# Shaping a minibinder against a restriction endonuclease

The target is a restriction endonuclease from Streptomyces lonarensis, or possibly one domain of it. The binder is a helical protein of 64 residues.

Target sequence: MSPTAFEEACAELLVRDGFLDVRRVGGSGDLAADVLARDGEGRRVVVQCKRYLSPVGSGHLQRFNGTAVPEHGADLAVMVGLSGFTAPARAFAARHGIALVGDEELARWAVGTPLRAVLARPPDGGG

Starting binder: MLKRLYRKIRRELKKRAKTPRGKRILKKADKLYEEIRAEFPNADDSDEARDLFFRGILELGRAN

Folding the sequences together gives this model.
Amino acid sequence: MSPTAFEEACAELLVRDGFLDVRRVGGSGDLAADVLARDGEGRRVVVQCKRYLSPVGSGHLQRFNGTAVPEHGADLAVMVGLSGFTAPARAFAARHGIALVGDEELARWAVGTPLRAVLARPPDGGG
Amino acid sequence: MLKRLYRKIRRELKKRAKTPRGKRILKKADKLYEEIRAEFPNADDSDEARDLFFRGILELGRAN
């Protein structure tokens, strides 16, 4: 099994959703980015994918925050966590403008909801 | 962890299971889950099993 199957799946979902110039970043992975893309306005989207068995902690968000802009020029930094994120990680991401796709969001994304809609959090106030 | 991913995806597929296509996809997702569990002795702790399941779900959506 390819060690990059999860990253490839996320790239395919971005392509499905109409993102442009979608490419996987090869190499060691030390630069904390796995997929690069552009949105319909040409803005840079930088995605890191975490396949951890447990929720992603704030330390990983801190490292991603330190590389997404200076190394990759991100206009939108997205972290995908297969098993979700801890509350401190969510708080850090909210303060620093990092978009999160946790286990709940990933389920919606995988079955057909476009990433833009997943990240916009449908207004459920009438719910 | 495979079980947790399956439950969340299944819940979302149930929301879409009002059409014959949606019902067919849900049934195939359940079958895929059971097949993976049968093939991996420790499927819930296997990254490989989780990746295989996730990719299979994407293929089901594509194969309509």

The site spans two helical stretches of the target, around Phe6 to Leu13 and Asp103 to Val111, and loops bearing Arg51, Leu53 and Leu82. The binder meets it with its first and third helices. Each design is compared with the reference, the best so far. All structures and outcomes here are model predictions, untested by experiment.

## 1. I9V/R50Q

Binder Ile9 rests on target Ala107, while binder Arg50 touches target Leu82 and hydrogen-bonds to the Tyr52 backbone. Does I9V/R50Q bind more tightly than the reference?

Prediction: No, binding is weaker. Val9 still meets Ala107, Gln50 only grazes Leu53 and Leu82, and binder Ile57 gains contact with target Ala110. Either change could be responsible.

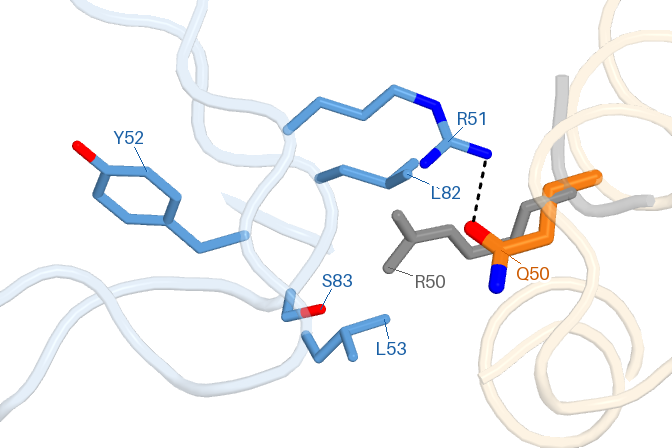
R50Q near target Tyr52, Leu53 and Leu82, with the old side chain gray, the new one orange and target residues blue. These views use one predicted model apiece and draw its polar contacts as dashes; a bond that most other predictions lack is treated as absent in the text.

## 2. D51Q/F54Y

Binder Asp51 forms a salt bridge with target Arg51, and binder Phe54 sits among target Phe6, Ala9, Leu106 and Ala110. Is D51Q/F54Y a poorer binder?

Prediction: Yes, much poorer. No reliable complex emerges. Glutamine cannot form the salt bridge and tyrosine adds a polar hydroxyl, but their effects are not separated here.

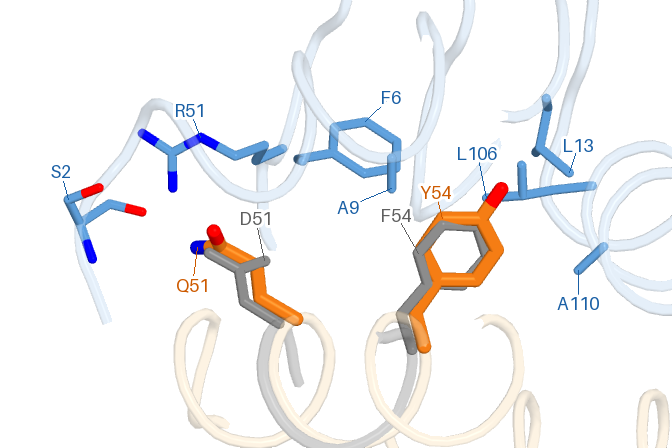
D51Q/F54Y near target Phe6, Arg51 and Leu106.

## 3. D47N/L58M

Binder Asp47 brushes target Arg51 and Leu53, and binder Leu58 covers target Ala9, Leu13 and Ala110. What is D47N/L58M likely to do to binding?

Prediction: Diminish it. Asn47 meets Leu53, and Met58 lies against target Ala9, Glu12 and Leu13. Losing an acid near Arg51 may hurt, as may the longer side chain at 58.

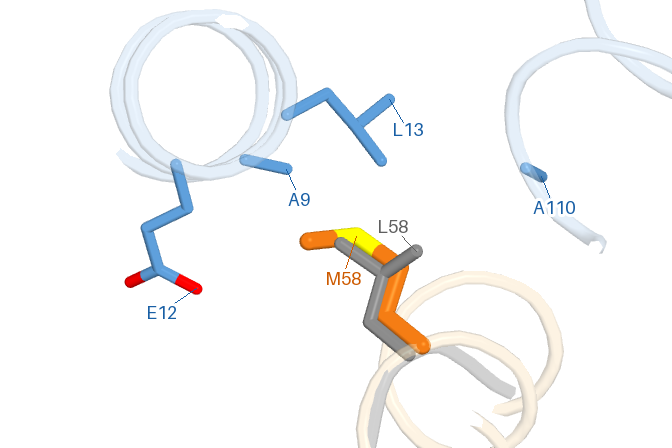
L58M near target Ala9, Glu12 and Leu13.

## 4. I9W/E12Y

Binder Ile9 touches target Ala107, and binder Glu12 lies across target Ala107, Arg108 and Val111. Does I9W/E12Y tighten binding?

Prediction: No, it is far weaker. The binder cannot be placed with confidence. Two large rings probably crowd the space between the helices.

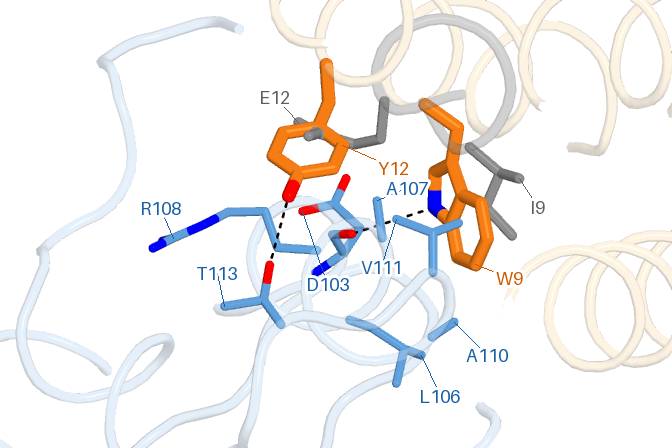
I9W/E12Y near target Ala107, Arg108 and Val111.

## 5. K8E/D45Q

Binder Lys8 forms salt bridges with target Asp103 and Glu104, while binder Asp45, in a loop, skims target Leu53. A colleague expects K8E/D45Q to bind more poorly. Does it?

Prediction: Yes, it is weaker. Glu8 sits close to both target acids, and Gln45 has no lasting contact. Turning attraction into repulsion is the likely cause.

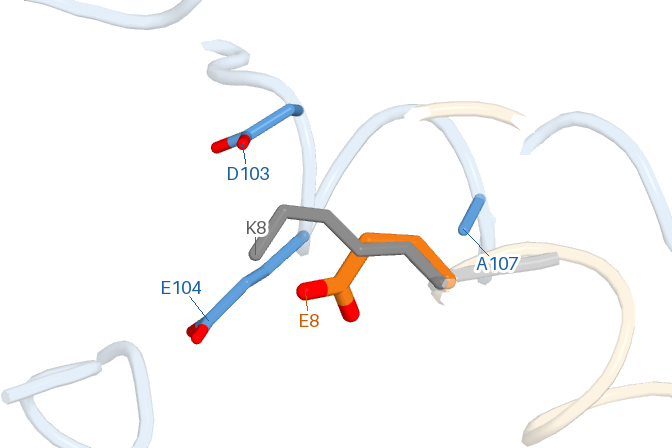
K8E near target Asp103 and Glu104.

## 6. M1S/D47E

Binder Met1 grazes target Leu53, and binder Asp47 lightly touches target Arg51 and Leu53. How is M1S/D47E likely to affect binding?

Prediction: Hardly at all. Glu47 forms a salt bridge with Arg51 and leans on Leu53, while Ser1 loses contact. The effects may be small or may cancel, and the reference stays.

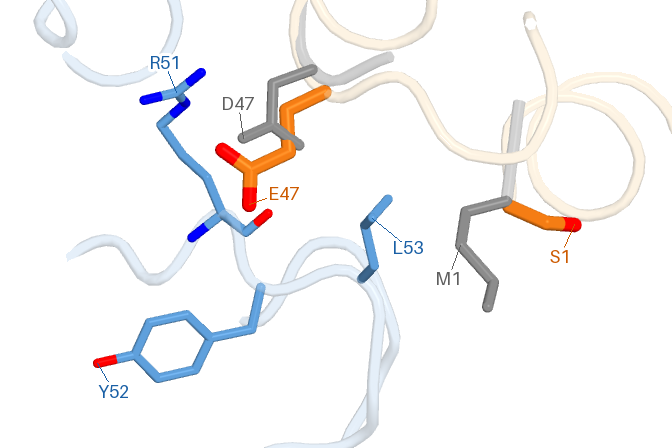
M1S/D47E near target Arg51 and Leu53.

## 7. E12F/R16F

Binder Glu12 contacts target Ala107, Arg108 and Val111. Binder Arg16 meets target Val111 and Gly112 and hydrogen-bonds to Thr113. Does E12F/R16F bind more tightly?

Prediction: No, much more weakly. No dependable binding arrangement appears. Rigid rings may suit this partly polar edge less well than flexible, charged chains.

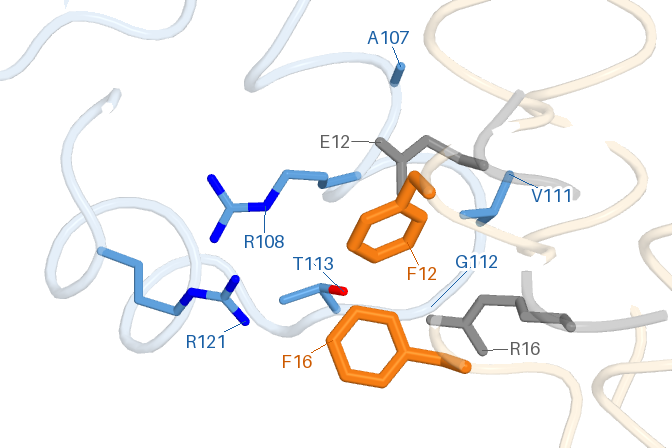
E12F/R16F near target Arg108, Val111 and Thr113.

## 8. R50G/G61V

Binder Arg50 touches target Leu82 and bonds to the Tyr52 backbone. Binder Gly61, in the third helix, has no stable target contact. Is R50G/G61V a poorer binder?

Prediction: No, it binds more strongly. Gly50 gives up those contacts, but Val61 reaches target Val111. The added nonpolar contact may help, as may removing a positive charge near target Arg51. This design becomes the reference.

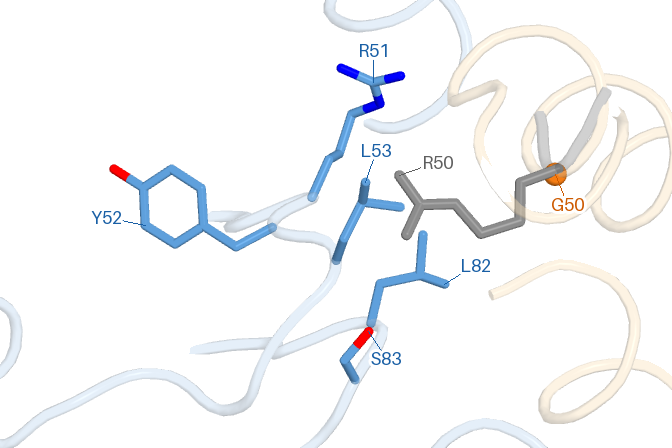
R50G near target Arg51, Tyr52 and Leu82.

## 9. I9W/R16V

Binder Ile9 rests on target Ala107, while binder Arg16 touches target Val111 and bonds to Thr113. What is I9W/R16V likely to do?

Prediction: Greatly diminish binding. The complex cannot be modelled reliably. Tryptophan at 9, shared with design 4, is the main suspect, probably being too large for the space over Ala107.

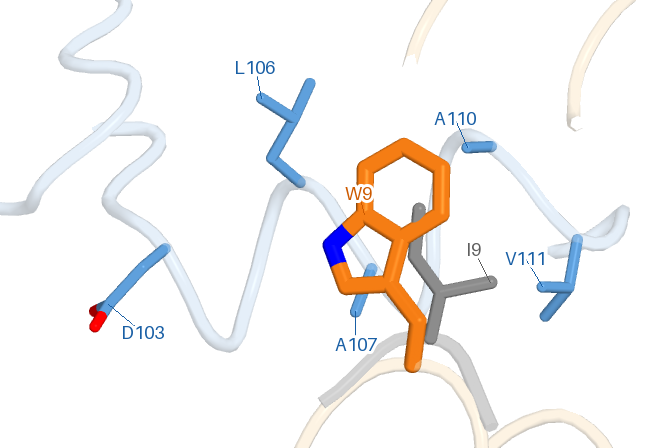
I9W near target Leu106, Ala107 and Ala110.

## 10. M1W/D51E

In this reference, binder Met1 contacts target Leu53 and Leu82. Binder Asp51 touches target Ser2 and Ala5 and pairs with Arg51. Does M1W/D51E bind more tightly?

Prediction: No, binding is weaker. Trp1 meets the same leucines, and Glu51 keeps the salt bridge while lying against Ala5, Phe6 and Arg51. These contacts do not explain the loss.

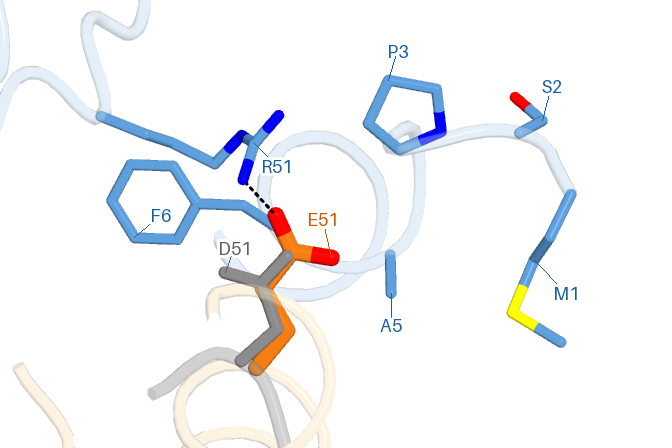
D51E near target Ala5, Phe6 and Arg51.

## 11. D47E/D51E

Binder Asp47 now engages target Arg51 through a salt bridge and a backbone hydrogen bond. Binder Asp51 pairs with the same arginine and touches target Ser2 and Ala5. Does D47E/D51E weaken binding?

Prediction: No, it strengthens it. Both salt bridges persist. Glu47 spreads across target Arg51, Tyr52 and Leu53, and Glu51 hydrogen-bonds to the backbone of Ala5 and Phe6. Extra length plausibly lets it reach the start of that helix, where exposed amides welcome an acid. Neither change brought a gain with its earlier partner, so credit goes to the pair. This is the new reference.

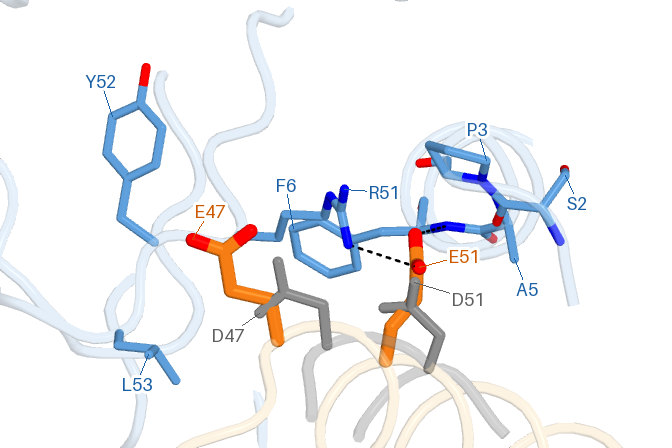
D47E/D51E near target Ala5, Phe6, Arg51 and Leu53.

## 12. R55K/L58V

Binder Arg55 forms salt bridges with target Glu8 and Glu12, and binder Leu58 covers target Ala9, Leu13 and Ala110. What is R55K/L58V likely to do?

Prediction: Enhance binding. Lys55 pairs with Glu8 and lies along Ala5 and Ala9, while Val58 touches only Leu13. Binder Glu51 gains a hydrogen bond to target Thr4. Smaller side chains may let the helix settle more snugly. Both changes enter the reference.

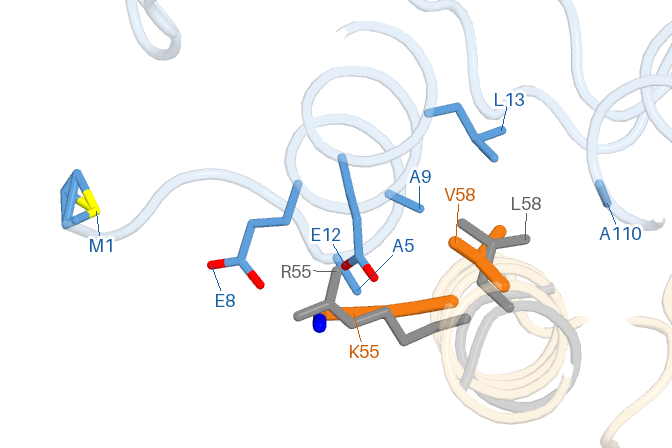
R55K/L58V near target Glu8, Ala9 and Leu13.

## 13. R16E/D45Q

Binder Arg16 touches target Val111 and bonds to Thr113, while binder Asp45 skims target Leu53. Does R16E/D45Q bind more tightly?

Prediction: No, binding is essentially unchanged, and the reference stays. Glu16 loses contact and Gln45 still skims Leu53. Both positions seem dispensable, which points further toward K8E in design 5 and I9W in design 9.

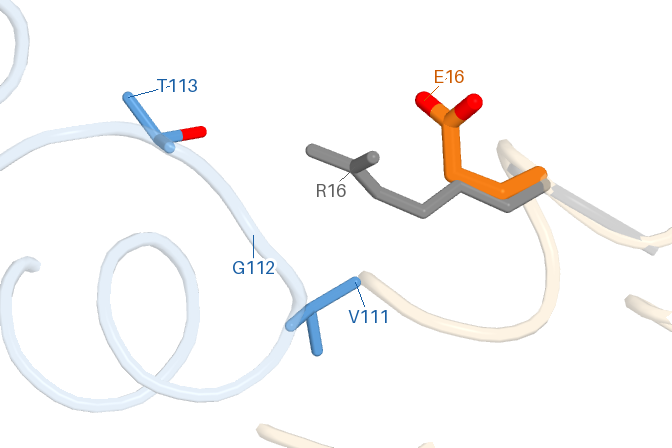
R16E near target Val111 and Thr113.

## 14. M1S/F54Y

Binder Met1 touches target Leu53 and Leu82. Binder Phe54 nestles among target Phe6, Ala9, Leu13, Leu82, Leu106 and Ala110. Is M1S/F54Y a poorer binder?

Prediction: No, binding is comparable, and the reference stays. Ser1 loses contact. Tyr54 keeps the ring's neighbors and hydrogen-bonds to the Leu106 backbone, which may offset burying its hydroxyl. This casts suspicion on D51Q in design 2, although the reference has since changed.

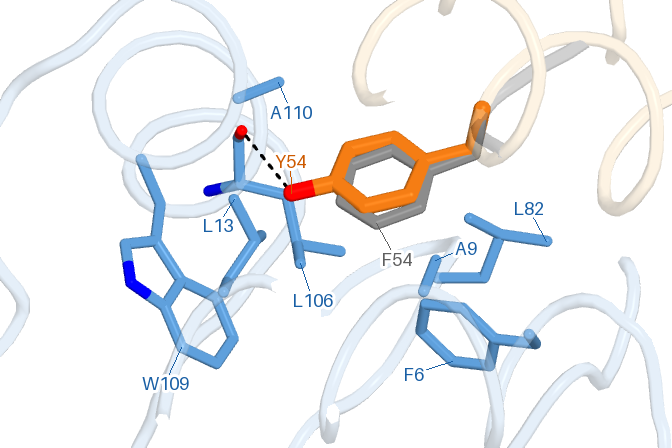
F54Y near target Phe6, Leu13 and Leu106.

## 15. L52I/E59Q

Binder Leu52 grazes target Ala5, and binder Glu59 sits near the like-charged target Glu12. How is L52I/E59Q likely to affect binding?

Prediction: Very little, so the reference stays. Ile52 has no lasting contact, and Gln59 just brushes Glu12. The repulsion removed is probably mild.

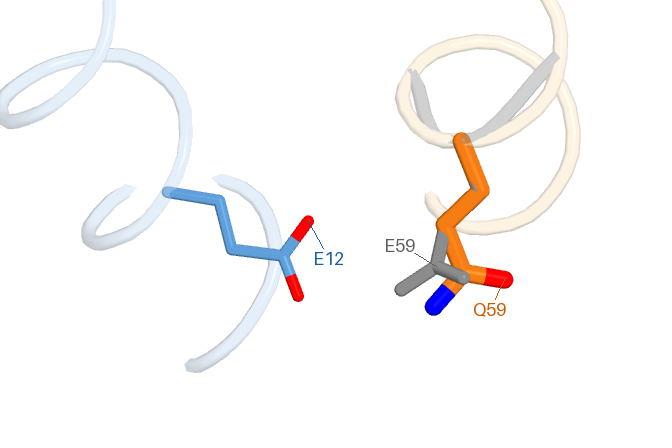
E59Q near target Glu12.

## 16. E12D/E51D

Binder Glu12 lies across target Ala107, Arg108 and Val111. Binder Glu51 pairs with target Arg51 and hydrogen-bonds to Thr4 and the Ala5 and Phe6 backbone. Does E12D/E51D tighten binding?

Prediction: No, it is far weaker. Asp51 keeps the salt bridge but loses those hydrogen bonds. Asp12 leaves Ala107, retaining Val111 and bonding to the Arg108 backbone, while binder Val58 picks up target Ala9. Both charges remain, so shorter reach at one or both positions is the likely problem.

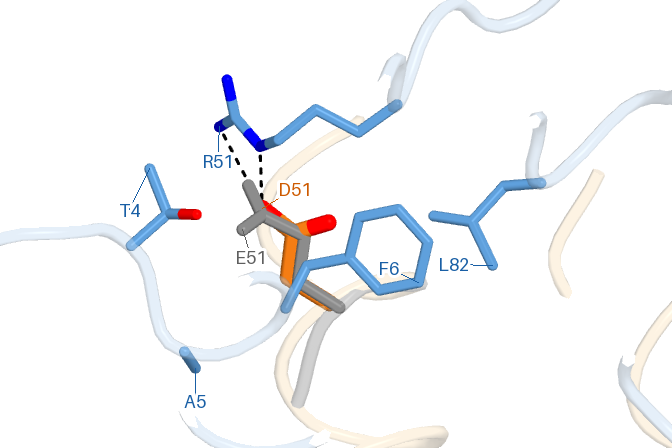
E51D near target Thr4, Ala5, Phe6 and Arg51.

## 17. R11I/E59D

Binder Arg11 forms a salt bridge with target Glu104, and binder Glu59 lies near target Glu12. Does R11I/E59D bind more poorly?

Prediction: No, it is comparable, and the reference stays. Ile11 loses contact, Asp59 remains near Glu12, and binder Lys55 no longer pairs with target Glu8. Those salt bridges apparently contribute little.

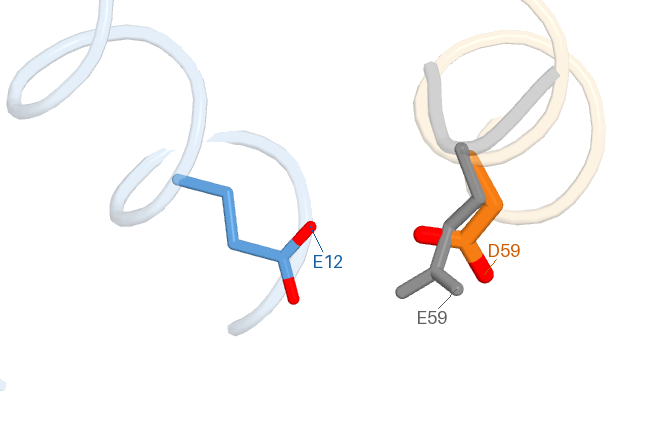
E59D near target Glu12.

## 18. V58Y/R62I

Binder Val58 touches target Leu13, and binder Arg62 forms a salt bridge with target Glu12. What is V58Y/R62I likely to do?

Prediction: Diminish binding. Tyr58 extends over target Glu12, Leu13 and Arg16, while Ile62 loses contact. Bulk at 58, the missing salt bridge or both may be responsible.

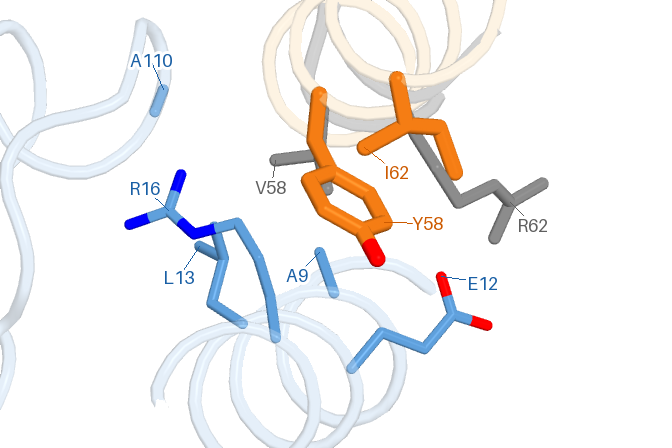
V58Y/R62I near target Glu12, Leu13 and Arg16.

## 19. L5W/R62S

Binder Leu5 rests on target Leu82, and binder Arg62 pairs with target Glu12. Does L5W/R62S bind more tightly?

Prediction: No, far more weakly. Trp5 bonds to the Leu82 backbone and also reaches Leu106 and Ala107, while Ser62 loses contact. Binder Ile9 gains target Val111, binder Phe54 trades target Leu82 for Cys10, and binder Glu51 loses its bond to target Thr4. The large ring seems to shift the interface, and the lost salt bridge may add to the cost.

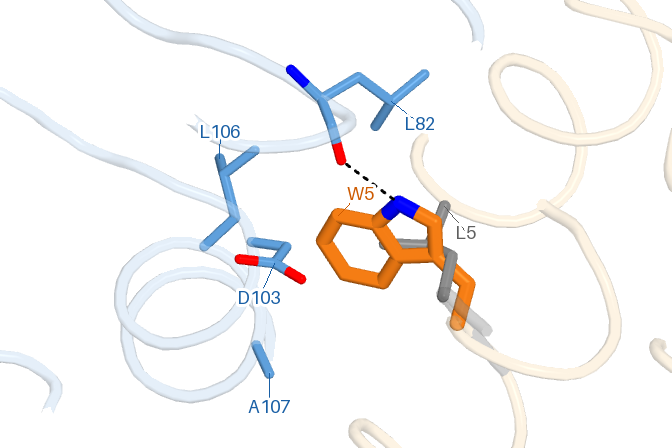
L5W near target Leu82, Leu106 and Ala107.

## What the target wants

The best is design 12, carrying D47E/R50G/D51E/R55K/L58V/G61V. It has a confidently modelled interface and is predicted to bind far better than the start.

Final binder: MLKRLYRKIRRELKKRAKTPRGKRILKKADKLYEEIRAEFPNADDSEEAGELFFKGIVELVRAN

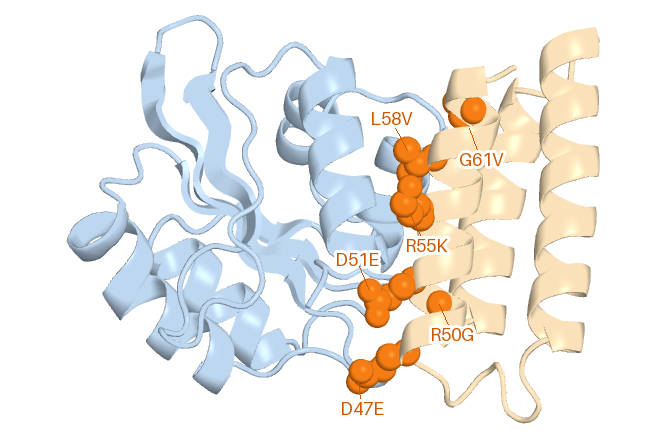
The final complex, with the target pale blue, the binder pale orange and the changed side chains as orange spheres.

The predictions favor an aromatic ring, phenylalanine or tyrosine, at binder position 54, in the nonpolar patch around target Phe6, Leu13 and Leu106. They favor modest aliphatic side chains around it: binder Leu5 on target Leu82, Ile9 on Ala107, Val58 on Leu13 and Val61 on Val111.

Around that core, they favor matched charge and sufficient reach. Binder Glu47 and Glu51 flank target Arg51, with Glu51 also bonding to the start of the target's first helix. Binder Lys8 faces target Asp103 and Glu104, Lys55 lies along the helix by target Glu8, and Arg62 pairs with target Glu12. The binder's own Glu12 spans target Ala107 to Val111. Binder positions 11, 16, 45, 52 and 59 appear more forgiving, and 50 can do without a side chain.

The predictions argue against large rings at binder positions 1, 5, 9, 12 and 58, an acid at 8, shortening the glutamates at 12 and 51 together, and removing the charge at 51 or 62. Since changes came in pairs, each single-position preference remains an inference.